Side-chain substitutions in a minibinder against a Bacillales competence protein

The starting design is a helical minibinder of 85 residues, modelled in complex with a competence protein from Bacillales.

Target sequence: MEIKRNHIINEKTILFYGVLYKNGEIFTKVMEGDDMFLVAMTPLQFINRSLIKFGSDLKGALNSSKKLLGKNQKKYPIKISSSLDIYLFPTKSIKREDCVWFALNHVKGSRAVGVKYTNVFLNDGHMITIEMKESSFRNKWKDTQDLRDMIIYNTQHSLNILVDHKKGIHIMEVKGKYRCRMPKENKKVQENKNNL

Starting binder sequence: DEQALRVRELIFRLRMRLGAYQVEADENSDSPKHIRRRRIIEGLQAAIAELQIILANGLPFTDAQEQAYLDFIESADNADDNDDN

Co-folded model of the target and the binder:
């Protein structure tokens, strides 16, 4: 199986999990497109390196998810990239060796297998069986959709902007103080007022 | 050989926990929560180092030793659960 050293999570990444490698080393086994391969780092390192490429880090992504979704969760989904529509969720605590990370867009369905297992159906007929109650899996799946929807709502805008310098607020600094000139209205804007 | 696999599996499980604890570590906080988590990190690092010595030198590894590491893993998992309440 191929071992990659500089791989980044992308829109084709379906799922990944930690595996034992030589001498207790942790590699990440990745399903991506129609391929399976190893990445020579832990799942958390893999996530963090990918997040850094998109301008964030894992600690920040987890904190954002906590704030957006609320407390009382131990298995927070995270955003990798809103522009590429990449969101991940873990099946268990991120410290567990049997935690699987799923990409939201590649999960198509689930079906309970007995009391403790779930078949997860993925793009292109791919499937994984995990030791997790289906209701718990669907809750994490829903939480991830909620995270995505919140981020889309918060970042969505639809206005085309024409630049007209006469209509803008002009701010001039003189000796560390800022003066605002409002366009054609008697509005008062105190941009640096609260320094005192 | 079979002993070595059990030791490597414990190192794997301990390293997973260490990495997760380190993501949420706050070295600048004096809160009891963060002090406790730093102590768990130190314990995880010590356990990994001990197991690496056993593996590298082919030292005996008893069922009692294995259970002690499994109990520590469970304790570390339970300590993290207390932070959510």
């Amino acid at each position: 199986m191929e071992i990659k050293r500089n791989h980044i999570i992308n829109e084709k990444t379906i799922l990944f999990y930690g595996v034992l490698y030589k001498n207790g080393e942790i590699f990440t086994k990745v399903m991506e497109g129609d391929d399976m391969f190893l990445v020579a780092m832990t799942p958390l390192q893999f996530i963090n390196r990918s997040l850094i490429k998109f301008g964030s880090d894992l600690k920040g992504a987890l904190n954002s998810s906590k704030k957006l979704l609320g407390k009382n969760q131990k298995k927070y989904p995270i955003k990798i990239s809103s522009s590429l529509d990449i969101y991940l969720f873990p099946t268990k605590s991120i410290k567990r060796e049997d935690c699987v990370w799923f990409a939201l867009n590649h999960v198509k369905g689930s079906r309970a297998v007995g009391v403790k297992y779930t078949n997860v159906f993925l793009n292109d007929g791919h499937m994984i069986t995990i030791e997790m109650k289906e209701s718990s899996f669907r809750n994490k799946w829903k939480d991830t959709q909620d995270l995505r929807d919140m981020i889309i709502y918060n970042t969505q805008h639809s206005l085309n902007i024409l630049v007209d310098h006469k209509k803008g607020i002009h701010i001039m600094e003189v000796k560390g103080k800022y003066r605002c000139r409002m366009p054609k209205e008697n509005k008062k804007v105190q941009e640096n007022k609260n320094n005192l | 050989d079979e002993q070595a696999l059990r030791v490597r599996e414990l190192i794997f499980r301990l390293r997973m926990r260490l990495g997760a604890y380190q993501v949420e570590a706050d070295e600048n906080s004096d809160s009891p929560k963060h002090i406790r988590r730093r102590r768990i990190i130190e314990g995880l690092q010590a356990a990994i180092a001990e197991l690496q010595i056993i593996l590298a030198n082919g030292l005996p590894f008893t069922d009692a030793q294995e259970q002690a590491y499994l109990d520590f893993i469970e304790s570390a998992d339970n300590a993290d659960d207390n932070d959510d309440n």

The binder's first helix supplies most of the interface. Its Phe12 lies against target Gly18, Val19, Leu20, Ile26 and Glu97, with binder Met16 alongside on Ile26 and Glu97. Binder Arg15 hydrogen-bonds to the backbone of target Gly24, while binder Arg13 and Arg17 form salt bridges with Glu97. From the third helix, Asp77 and Asp80 meet target Lys95, and Asp81 and Asp84 meet target Lys74.

All structures and outcomes here come from computed predictions of the interface, not from measurements. Each variant is made from the running best, initially the starting design, and compared with it.

Variant 1. Changing aspartate 26 to alanine, in the binder loop after the first helix, weakens predicted binding. Both side chains only graze target Lys59, so direct contacts explain little. The carboxylate may offer a longer-range attraction to that lysine, which a methyl group cannot. Asp26 stays.

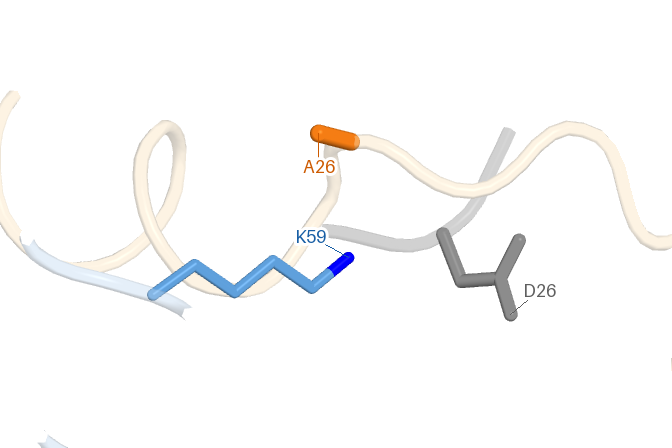
Aspartate 26 to alanine beside target Lys59, with the old side chain in gray, the new one in orange and target residues in blue. These views use one predicted model apiece and draw its polar contacts as dashes; some don't hold up in repeat predictions, and the text doesn't count them.

Variant 2. With leucine 55 to isoleucine in the second helix, predicted binding is about the same. Leucine brushes target Asn23, whereas its isomer, branched closer to the backbone, makes no lasting contact with the target. So marginal a contact appears to contribute little, and the running best is unchanged.

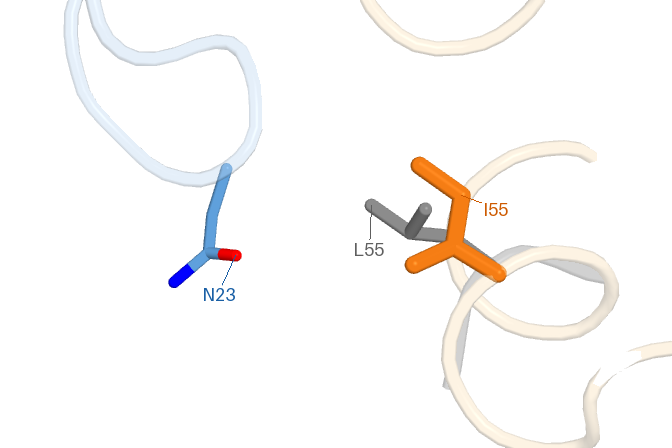
Leucine 55 to isoleucine, shown with target Asn23.

Variant 3. Predicted binding is far weaker when the first helix takes phenylalanine 12 to tyrosine. The phenyl ring rests against target strand residues Gly18, Val19, Leu20 and Ile26, as well as Glu97, but the tyrosine variant cannot be placed reliably on the target. A plausible reading is that this largely nonpolar site has neither room nor a hydrogen-bond partner for the added hydroxyl. Phe12 is retained.

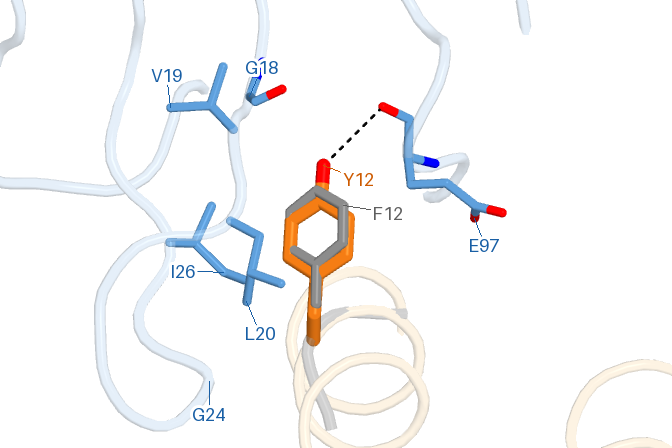
Phenylalanine 12 to tyrosine among target Gly18, Val19, Leu20, Gly24, Ile26 and Glu97.

Variant 4. In the third helix, aspartate 81 to glutamine gives weaker predicted binding. The aspartate lies against target Lys74 and forms a salt bridge with it; with glutamine, the binder's position is uncertain. An amide can hydrogen-bond but carries no charge, so lost attraction to the lysine is a likely cause. The substitution is set aside.

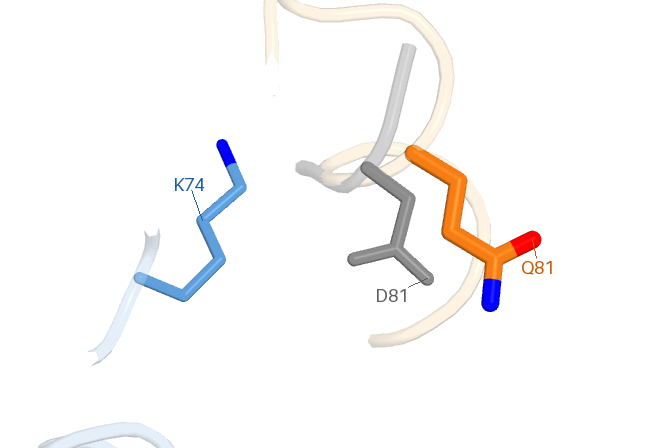
Aspartate 81 to glutamine next to target Lys74.

Variant 5. The substitution of arginine 17 to lysine, in the first helix, makes predicted binding much weaker. Although close to the like charge of target Arg96, the arginine touches target Lys95, hydrogen-bonds to its backbone and pairs with Glu97. No dependable arrangement emerges for the lysine variant. Since the charge is conserved, the position probably needs the reach and multiple hydrogen-bond donors of the guanidinium group. Arg17 remains.

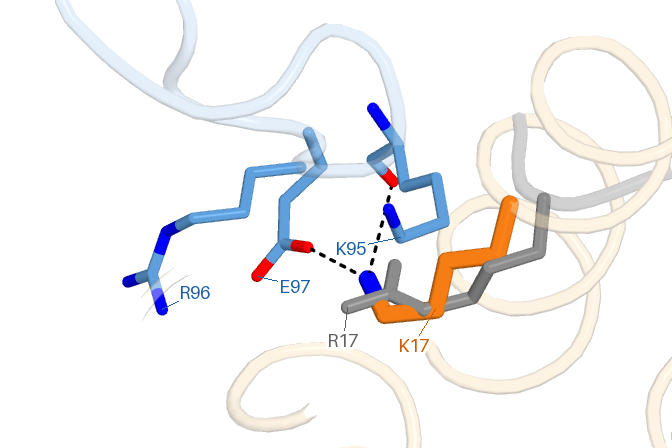
Arginine 17 to lysine, with target Lys95, Arg96 and Glu97.

Variant 6. Taking aspartate 77 to tryptophan in the third helix also leaves predicted binding far weaker. Asp77 sits against target Lys95, and the variant has no well-defined placement. Either the bulk of the indole or the removal of an acid beside a basic loop could be responsible, and this variant alone cannot separate them. The starting design is still the running best.

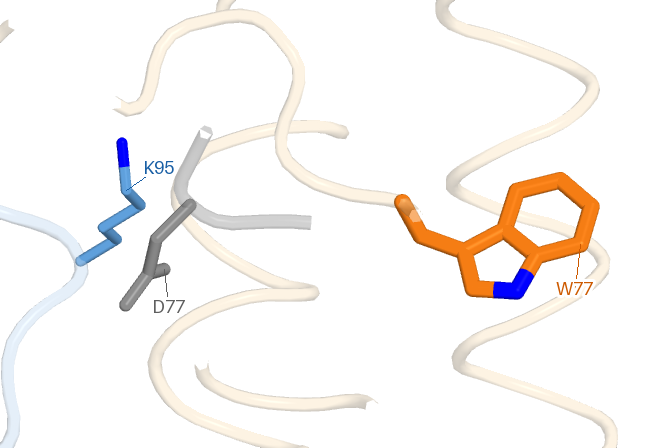
Aspartate 77 to tryptophan near target Lys95, with the variant superimposed on the earlier design's pose.

Variant 7. Changing arginine 8 to lysine in the first helix strengthens predicted binding. Arginine contacts target Asn23, while lysine keeps that contact and also meets target Leu20. With the charge unaltered, the gain may come from an easier fit at this edge of the interface once the broad guanidinium group is gone. This variant becomes the running best.

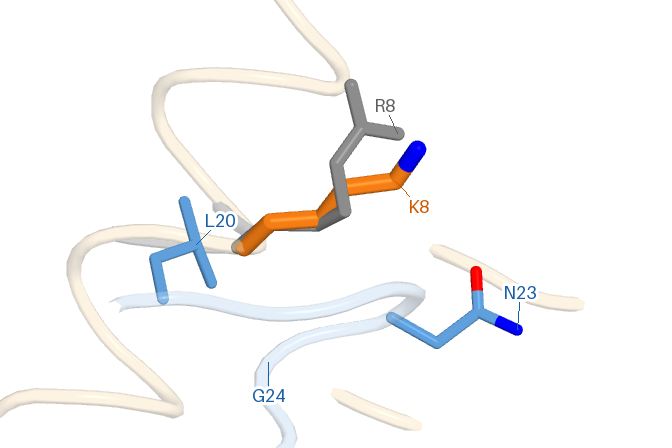
Arginine 8 to lysine alongside target Leu20, Asn23 and Gly24.

Variant 8. With phenylalanine 12 to leucine, predicted binding is far weaker. The ring spans the target patch around Val19, Leu20 and Ile26, and without it the modelled complex is unreliable. Leucine is nonpolar too, but smaller and not flat. Taken with the tyrosine result, this suggests that the site selects for the size and shape of a plain phenyl ring, which is kept.

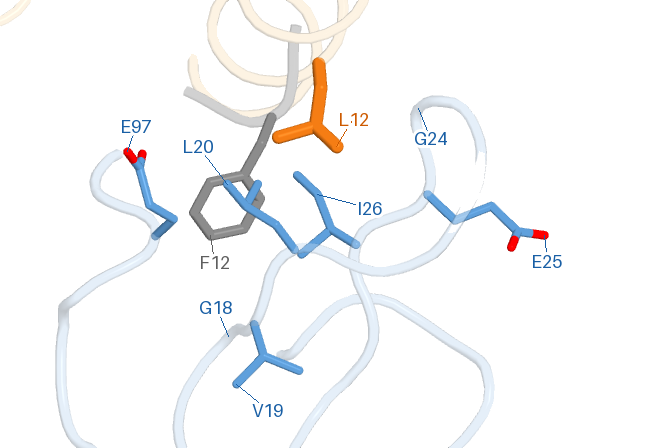
Phenylalanine 12 to leucine among target Gly18, Val19, Leu20, Gly24, Glu25, Ile26 and Glu97.

Variant 9. One turn along the first helix, methionine 16 to asparagine yields weaker predicted binding. Both residues touch target Ile26 and Glu97. Elsewhere, binder Tyr21 gains a contact with target Lys95 as binder Asp77 loses one, and binder Asp81 recovers a salt bridge to target Lys74 that the running best lacks. The short polar amide presumably covers Ile26 less well than the flexible, nonpolar methionine does. Met16 stays.

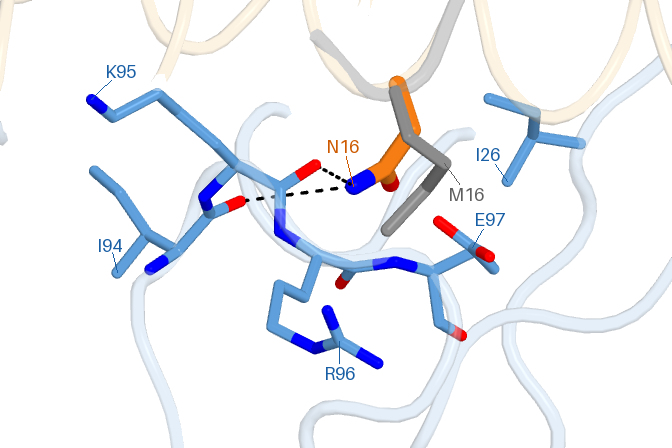
Methionine 16 to asparagine, with target Ile26, Ile94, Lys95, Arg96 and Glu97.

Variant 10. Predicted binding becomes much weaker on changing aspartate 77 to alanine. The aspartate adjoins target Lys95, whereas the alanine variant settles into no trustworthy position. Because a small replacement fares badly just as a large one does, crowding alone is an unlikely explanation. The common loss is the carboxylate near target Lys95 and Arg96, and the running best keeps it.

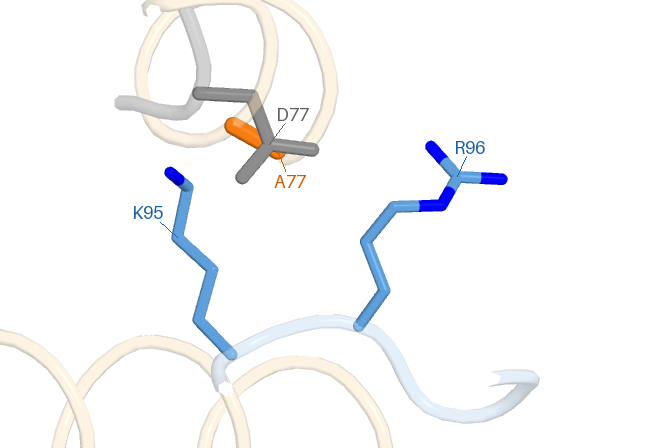
Aspartate 77 to alanine near target Lys95 and Arg96, with the variant overlaid on the earlier design's pose.

Variant 11. In the first helix, glutamate 9 to isoleucine gives stronger predicted binding. Glutamate lies against target Leu20 in the running best, yet isoleucine only skims it, so closer packing does not account for the gain. Removing a charge from beside a nonpolar target residue may be what helps. Ile9 is carried forward with Lys8.

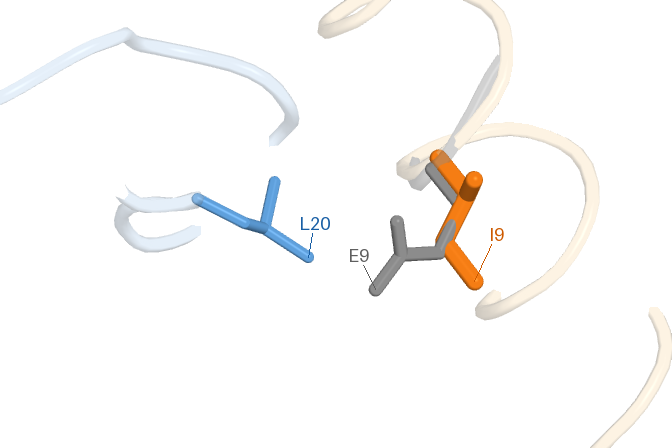
Glutamate 9 to isoleucine beside target Leu20.

Variant 12. Predicted binding is stronger with alanine 20 to glycine, later in the first helix. Alanine presses against target Ile94 and Lys95, while glycine makes only glancing contact with these and with Leu44. Target Lys95 changes partners: it gains a contact with binder Tyr21 and a salt bridge with binder Glu24, but comes near the like charge of binder Arg37. It also loses its backbone hydrogen bonds to binder Arg17 and Asp77, and its packing against the latter. Glycine usually costs helix stability, but here removing a methyl group may let the target loop sit more favorably. Gly20 joins the running best.

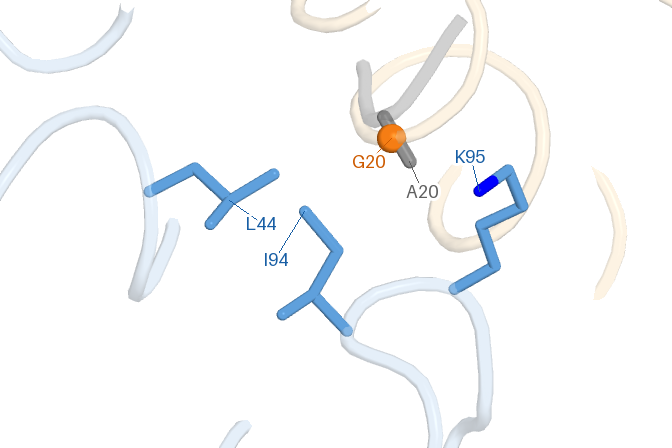
Alanine 20 to glycine, shown with target Leu44, Ile94 and Lys95.

Variant 13. Changing arginine 37 to threonine in the second helix leaves predicted binding essentially unchanged. Arginine holds a positive charge near target Lys95, whereas threonine has no persistent target contact, and binder Asp80 gains a hydrogen bond to target Ser93. The apparent repulsion seems to cost little, perhaps because both long side chains can move. The substitution is not adopted.

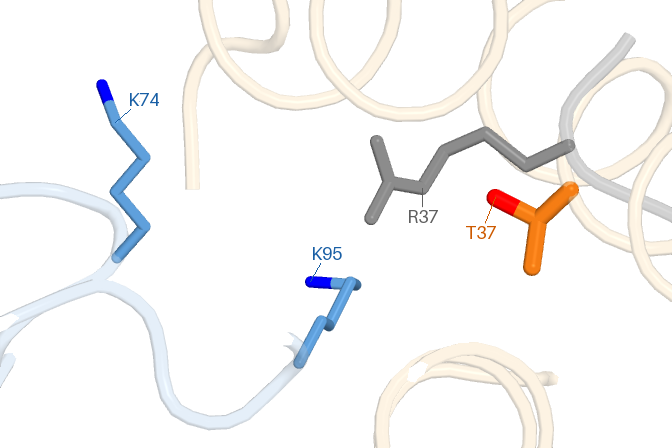
Arginine 37 to threonine, with target Lys74 and Lys95.

Variant 14. The substitution of methionine 16 to aspartate makes predicted binding far weaker. Methionine covers target Ile26 and Glu97, and the aspartate variant cannot be positioned with any certainty. Like asparagine, aspartate gives up nonpolar surface, but it would also bring a negative charge toward Glu97, which may explain the larger penalty. The running best retains methionine.

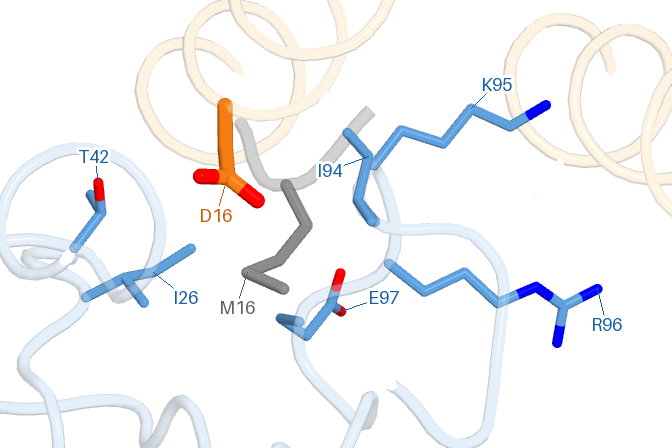
Methionine 16 to aspartate among target Ile26, Thr42, Ile94, Lys95, Arg96 and Glu97.

Variant 15. With lysine 8 to alanine, predicted binding holds about level. In the current running best, Lys8 rests only against target Asn23, and alanine does the same. A salt bridge between binder Asp77 and target Arg96 disappears without evident cost. Position 8 thus seems to need neither length nor charge in this background, and the earlier gain may owe more to removing arginine than to adding lysine. Lys8 stays.

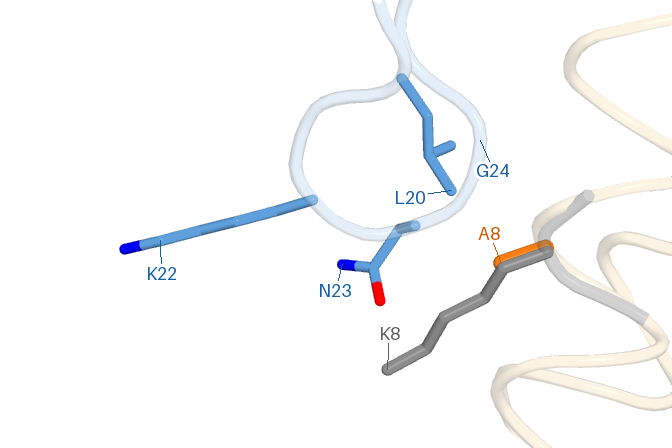
Lysine 8 to alanine alongside target Leu20, Lys22, Asn23 and Gly24.

The best design overall is variant 12, which combines arginine 8 to lysine, glutamate 9 to isoleucine and alanine 20 to glycine. Its predicted binding is far stronger than that of the starting design, and its interface is modelled with confidence.

Final binder sequence: DEQALRVKILIFRLRMRLGGYQVEADENSDSPKHIRRRRIIEGLQAAIAELQIILANGLPFTDAQEQAYLDFIESADNADDNDDN

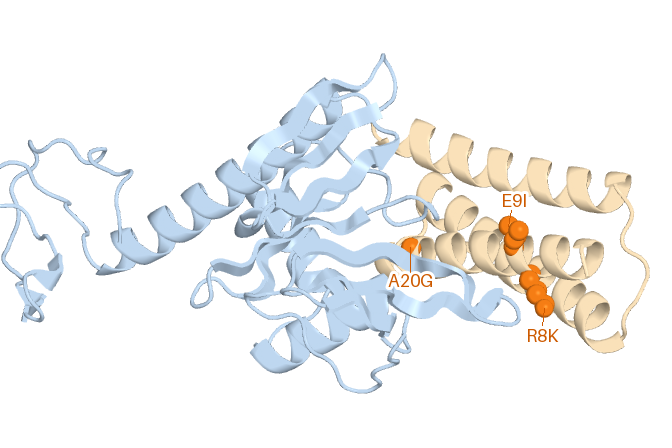
The whole final complex, with the target in pale blue, the binder in pale orange and the side chains that differ from the start as orange spheres.

Against this target, the predictions favor a helix that presents phenylalanine at binder position 12 to the strands around target Leu20 and Ile26, with a long nonpolar side chain such as methionine at 16. They favor arginine at 17, facing target Glu97, and aspartate at 77, near target Lys95 and Arg96. Aspartates at binder positions 26 and 81 are also preferred, probably for general attraction to target lysines, since neither holds a salt bridge in the final model. Binder Arg13, Arg15, Glu24 and Asp80 add polar contacts there, though no variant tests them.

Around this core, the predictions prefer glycine to alanine at 20 and isoleucine to glutamate at 9. Lysine is preferred to arginine at 8, where alanine serves about as well as lysine, and positions 37 and 55 tolerate the substitutions tried. The changes to avoid, by these predictions, are a hydroxylated ring or smaller aliphatic side chain at 12, a short polar or especially an acidic residue at 16, lysine at 17, and loss of the acids at 26, 81 and above all 77.